# Side-chain replacements in a minibinder against elongation factor P hydroxylase

The target was elongation factor P hydroxylase from Gammaproteobacteria.

Target sequence: MLTDVGDTSRHDCRDLIQLFDQTFSESHATRLCGGAEEPLYAPGPPHRIWFTRNYYASALHEVAHWCVAGPQRRQQEDYGYWYAPDGRTEAQQVAFERVEVRPQALEWLFSRAAGWRFRPSADNLAAGLGPSESFKRAIHQQVHCFCREGVSRRVHAFLAALVAFYGTAESVESLLVETRFAWEDVA

Starting binder sequence: RVFGYWFSAFNETALEKVLGGAEPLEAYFARVQALPPAERERQMDGLIERLADQLIKEQEENR

Co-folded model of the target and the binder:
Amino acid sequence: MLTDVGDTSRHDCRDLIQLFDQTFSESHATRLCGGAEEPLYAPGPPHRIWFTRNYYASALHEVAHWCVAGPQRRQQEDYGYWYAPDGRTEAQQVAFERVEVRPQALEWLFSRAAGWRFRPSADNLAAGLGPSESFKRAIHQQVHCFCREGVSRRVHAFLAALVAFYGTAESVESLLVETRFAWEDVA
Amino acid sequence: RVFGYWFSAFNETALEKVLGGAEPLEAYFARVQALPPAERERQMDGLIERLADQLIKEQEENR
């Protein structure tokens, strides 16, 4: 069991905004923005990734979704969250979890790079429909795949910015080690 | 607007691609809205499964 080392004085979403914008404002014409009620990707120029209010974890979550979005999708307005007014059906929850595996594995990488505790999110309004064990195991498998096989250029660039700013690892390569991502961290 | 929140989770381009473009989205959703509640839910569950399949494929292809 690892204690959450998150600290609002250390983990300020405004630092994430600065790191993201420094990394991607020229190369991808994209900026990270807080203060939204709901997450949103708004094509530009500049393109804008809107995360919920001032939530640190939400900023990492939306950057992760941006990193898996292809060039065509990045030309379109898009919501990062799935919302059903009466809650999701079981089939809809399964579909949500399936689409979230890869982004949440990236969110776990970013969280470790920032010294922030990652928690899988089902974003479920109904009791008893929290993150399934199969979902958590899929995320764990996927993050290990990223450690073994590498990550995209956008993911690598943001990891490099995070590890340099927070001092959590000597390099992206030294962060991407399977033993840094234990099952017990998400169980 | 019955499907507004679900629609907002997936963009119109993805919906048109999954549905094959055989009918306008407005006509499709009007027809689905007129279905009995259980059949409407089944249709929406199936649509969401197909959208998820499409999105996962895009994630895997876009490194």

Every structure and binding outcome here was predicted, and none was measured.

## Design 1: phenylalanine 10 to alanine

Replacing phenylalanine 10 with alanine, in the starting binder's first helix, was computed to be strongly favorable. Phe10 had rested against target Trp82. In a shifted pose, Ala10 lay against target Arg73 and Asp78 and formed a backbone-to-backbone hydrogen bond with Glu77.

Binder Tyr5 gained contacts with target Ala84 and Gln92, and binder Trp6 paired its backbone with that of target Tyr83. These gains probably outweighed the lost contacts, which included a salt bridge from binder Glu58 to target Arg73. This design became the template.

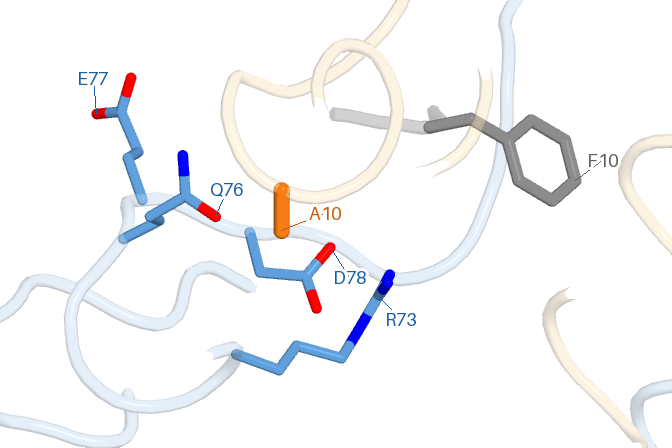
Phenylalanine 10 (gray, overlaid on the new pose) to alanine (orange), with target Arg73, Gln76, Glu77 and Asp78 in blue. Each close-up shows one of several predicted models, with close polar atoms joined by dashes; a bond that most other predictions lack is treated as absent in the text.

## Design 2: glutamate 58 to glutamine

Changing glutamate 58 to glutamine, in the third helix, was computed to be strongly unfavorable. Glu58 had only grazed target Val68 and Arg73, yet the variant could not be placed reliably on the target. Longer-range attraction to Arg73 may have mattered, but the contacts did not explain so large an effect.

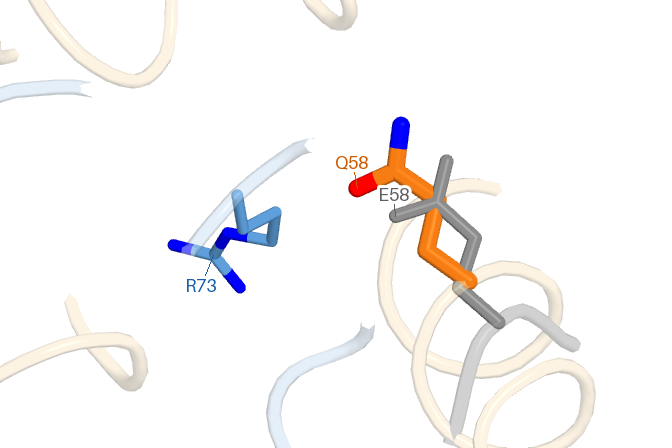
Glutamate 58 to glutamine, with target Arg73.

## Design 3: aspartate 45 to histidine

The third-helix replacement of aspartate 45 with histidine was computed to be unfavorable. Asp45 had hydrogen-bonded to target Thr89 and Gln92, whereas His45 kept only a contact with target Ala91. Binder Glu41 and Ile48 also lost their respective contacts with target Thr89 and Gln92. A compact carboxylate probably suited these two hydrogen-bond donors better than the bulkier ring.

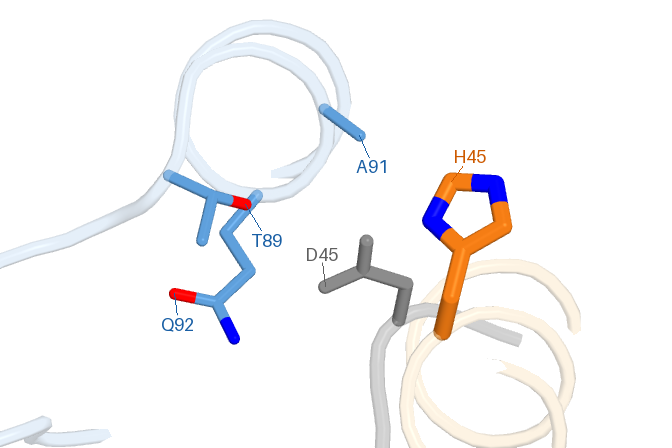
Aspartate 45 to histidine, with target Thr89, Ala91 and Gln92.

## Design 4: alanine 9 to histidine, isoleucine 56 to tyrosine

Together, alanine 9 to histidine and isoleucine 56 to tyrosine were computed to be strongly unfavorable. In the first helix, Ala9 had made backbone hydrogen bonds to target Gln76 and Glu77; His9 merely leaned on Glu77, and binder Ala10 lost its bond to that residue too. In the third helix, Tyr56 kept the contact with target Arg98 but traded Val99 for a hydrogen bond to Arg102. Lost backbone bonds or poorer hydrophobic packing could each have been responsible.

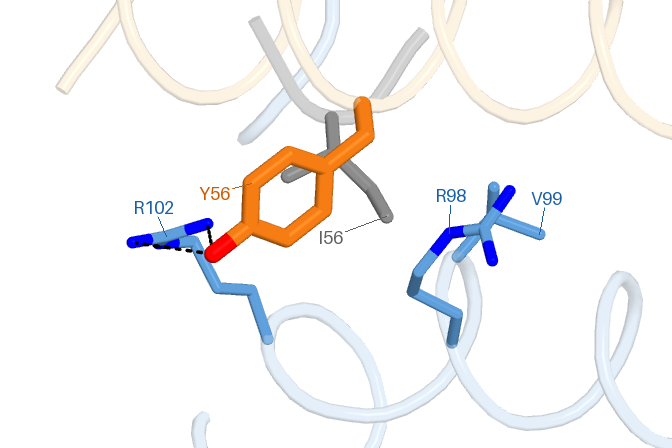
Isoleucine 56 to tyrosine, with target Arg98, Val99 and Arg102.

## Design 5: asparagine 62 to alanine

Trimming asparagine 62 to alanine, late in the third helix, was computed to be neutral. Asn62 had hydrogen-bonded to the backbone of target Cys67 and Val68, while Ala62 only brushed that region. Those bonds apparently added little, and the template stayed unchanged.

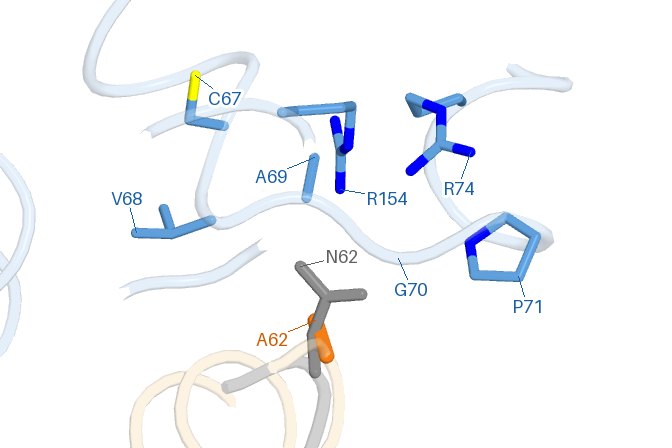
Asparagine 62 to alanine, with target Cys67, Val68, Ala69 and Gly70.

## Design 6: tryptophan 6 to arginine, glutamine 59 to glutamate

No appreciable change was computed for tryptophan 6 to arginine combined with glutamine 59 to glutamate. In the binder's opening loop, Arg6 preserved the backbone pairing with target Tyr83 and also reached Tyr79. In the third helix, Glu59 still touched target Val68 but lost glutamine's contact with Arg102 and its hydrogen bond to the Val99 backbone. Binder Arg63 gained a salt bridge to target Glu149. Gains and losses may have cancelled, and the pair was not kept.

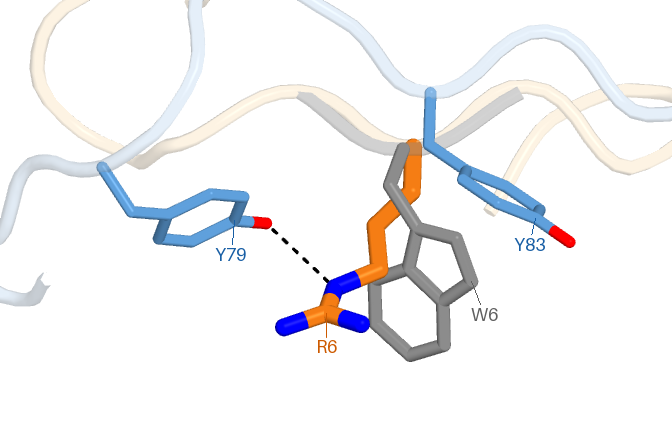
Tryptophan 6 to arginine, with target Tyr79 and Tyr83.

## Design 7: tryptophan 6 to leucine

Tryptophan 6 to leucine was computed to be strongly unfavorable. The binder moved, and Leu6 settled against target Trp82 without the backbone bond to Tyr83. Binder Tyr5 lost target Ala84 and Gln92, and binder Ser8 lost its packing against target Asp78. New contacts from binder Arg1 to target His61 and Phe96 apparently could not make up for the disrupted loop.

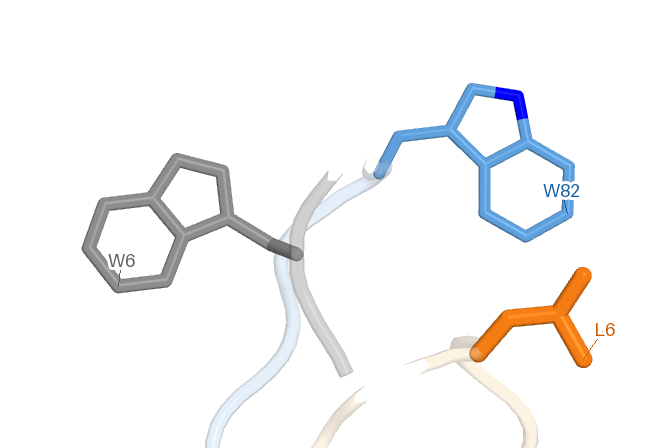
Tryptophan 6 to leucine, with the earlier binder overlaid on the new pose beside target Trp82.

## Design 8: tryptophan 6 to arginine, arginine 63 to glutamine

Pairing tryptophan 6 to arginine with arginine 63 to glutamine was computed to be favorable. Arg6 again held target Tyr83 and added Tyr79. At the binder's end, Gln63 packed against target Arg102, which Arg63 had scarcely reached. Removing a positive charge near that arginine plausibly helped, although neither replacement was tested alone. Both were carried into the new template.

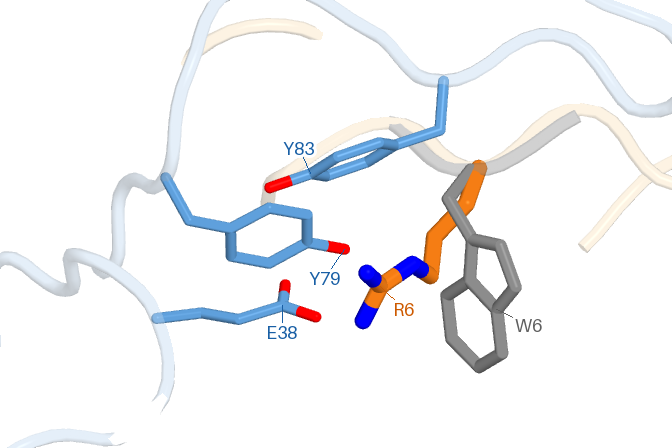
Tryptophan 6 to arginine, with target Glu38, Tyr79 and Tyr83.

## Design 9: alanine 9 to proline

Against the new template, alanine 9 to proline was computed to be neutral. Proline, which has no backbone amide hydrogen, touched target Glu77 but lacked alanine's hydrogen bonds to Gln76 and Glu77. Those bonds therefore seemed dispensable, so their loss alone probably did not explain design 4.

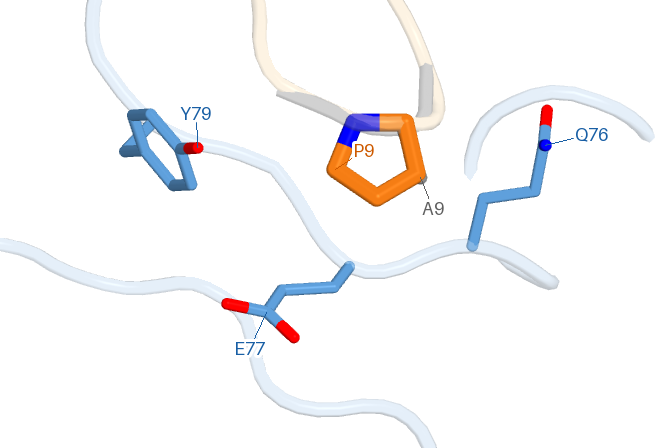
Alanine 9 to proline, with target Gln76, Glu77 and Tyr79.

## Design 10: alanine 10 to glutamate, leucine 55 to glycine

The combination of alanine 10 to glutamate and leucine 55 to glycine was computed to be strongly unfavorable. No dependable bound arrangement emerged. Glu10 would have brought negative charge near target Glu77 and Asp78. Gly55 removed leucine's packing against target Tyr81 and Val99 and may have loosened the third helix. The two effects could not be separated.

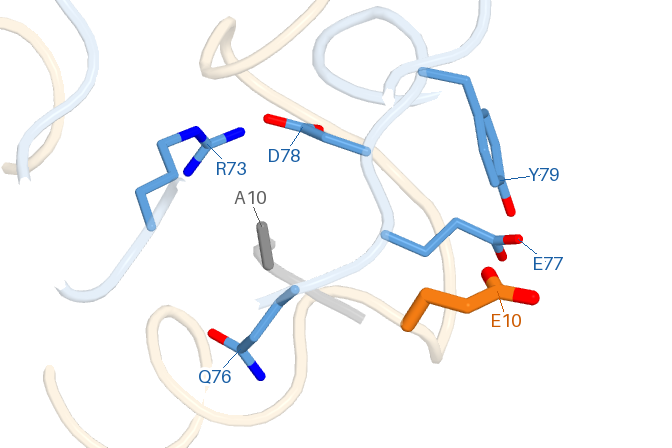
Alanine 10 to glutamate, overlaid on the template's pose, with target Arg73, Glu77 and Asp78.

## Design 11: alanine 10 to tyrosine, leucine 55 to valine

Alanine 10 to tyrosine with leucine 55 to valine was computed to make little difference. Tyr10 retained alanine's contacts, including the backbone bond to target Glu77, and added Gln76. Val55 kept target Val99 but lost Tyr81, while binder Asn11 lost hydrogen bonds to target Arg73 and Gly80. An aromatic ring could thus fit at binder position 10, suggesting that design 1 reflected the new pose more than a need for small size.

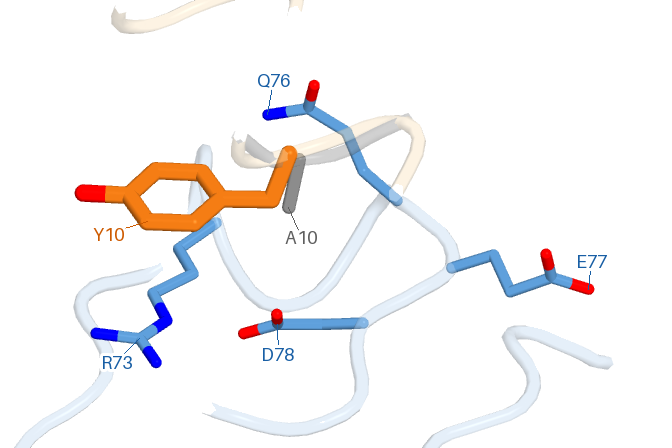
Alanine 10 to tyrosine, with target Arg73, Gln76, Glu77 and Asp78.

## Design 12: glycine 4 to methionine, asparagine 62 to threonine

A neutral outcome was computed for glycine 4 to methionine plus asparagine 62 to threonine. Like glycine, Met4 in the opening loop only skimmed target Tyr83 and Pro85. Thr62 kept the contact with target Gly70, hydrogen-bonded to its backbone and reached Val68, without evident benefit.

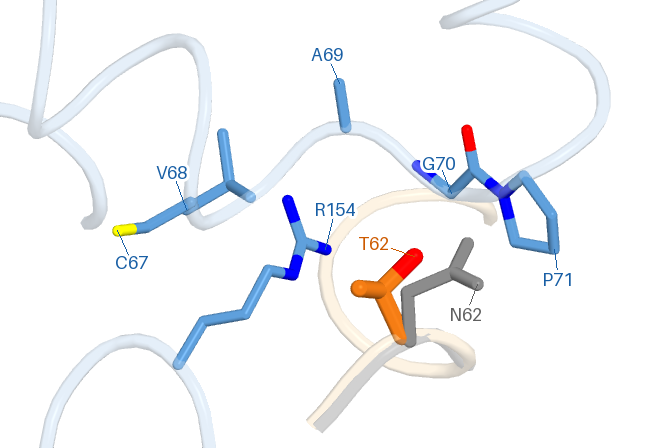
Asparagine 62 to threonine, with target Val68, Ala69 and Gly70.

## Design 13: glutamine 59 to methionine

Exchanging glutamine 59 for methionine was computed to be neutral. Met59 gave up the hydrogen bond to the backbone of target Val99 but nestled among Val68, Val99, Arg102 and Pro103. Broader nonpolar contact may have compensated for the missing bond.

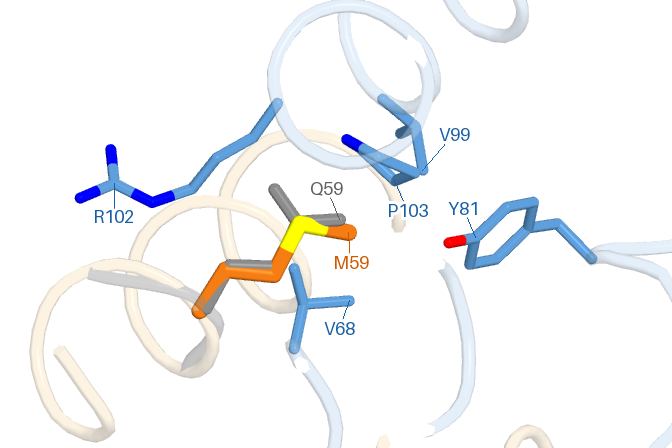
Glutamine 59 to methionine, with target Val68, Val99, Arg102 and Pro103.

## Design 14: arginine 6 to alanine

Shortening arginine 6 to alanine left computed binding about the same. Ala6 lost the packing against target Tyr79 and Tyr83 but kept the backbone bond to Tyr83. Tryptophan, arginine and alanine all preserved this bond and leucine did not, so it probably mattered more than the side-chain contacts.

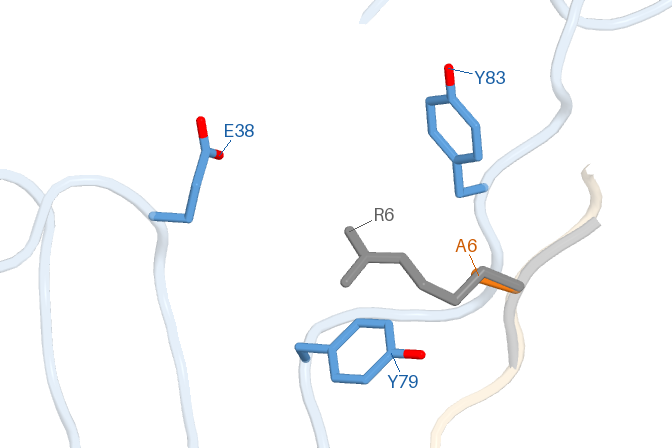
Arginine 6 to alanine, with target Glu38, Tyr79 and Tyr83.

## Design 15: glutamate 49 to valine

In the third helix, glutamate 49 to valine was computed to be neutral. Both side chains made only glancing contact with target Ala91, Ala95 and Arg98, probably too little for their chemistry to matter.

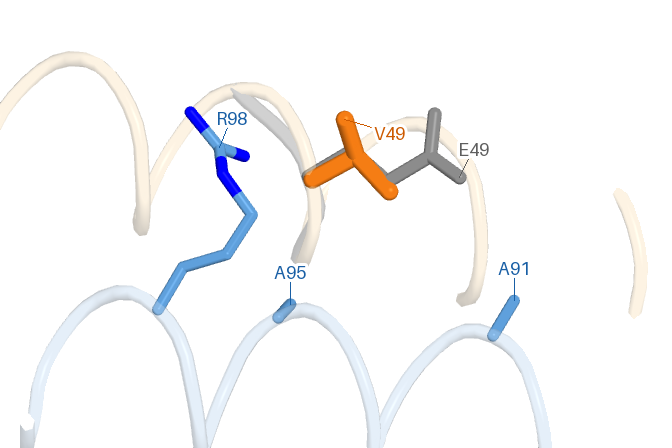
Glutamate 49 to valine, with target Ala91, Ala95 and Arg98.

## What the predictions favored

Design 8 ranked best, with predicted binding far better than the start's. It carried phenylalanine 10 to alanine, tryptophan 6 to arginine and arginine 63 to glutamine.

Final binder sequence: RVFGYRFSAANETALEKVLGGAEPLEAYFARVQALPPAERERQMDGLIERLADQLIKEQEENQ

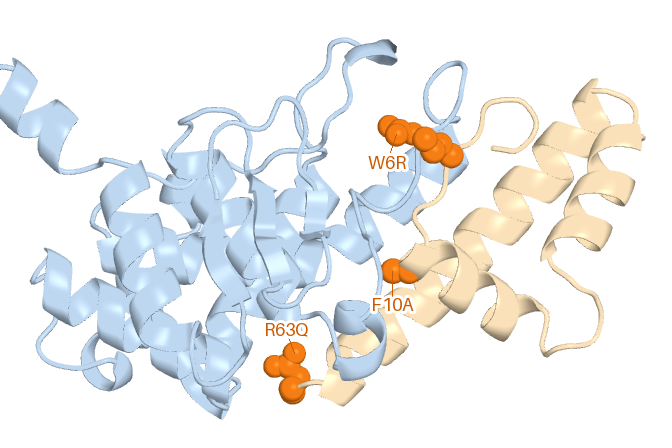
The final complex, with the target pale blue, the binder pale orange and side chains differing from the start as orange spheres.

The predictions favored a binder whose backbone paired with target Tyr83 through position 6 and with target Glu77 through position 10. Arginine or alanine served at position 6. Alanine served at position 10, as did tyrosine alongside binder Val55.

Along the third helix, they favored a hydrogen-bonding aspartate at position 45 and glutamate at 58. Hydrophobic binder residues Ile48, Leu51, Leu55 and Ile56 covered target Tyr81, Trp82 and Val99, although none was varied alone. Uncharged binder Gln63 appeared to suit target Arg102, while binder positions 4, 49, 59 and 62 tolerated the replacements tried.

The predictions argued against Leu6, His45 and Gln58 in the binder, and against pairing His9 with Tyr56 or Glu10 with Gly55.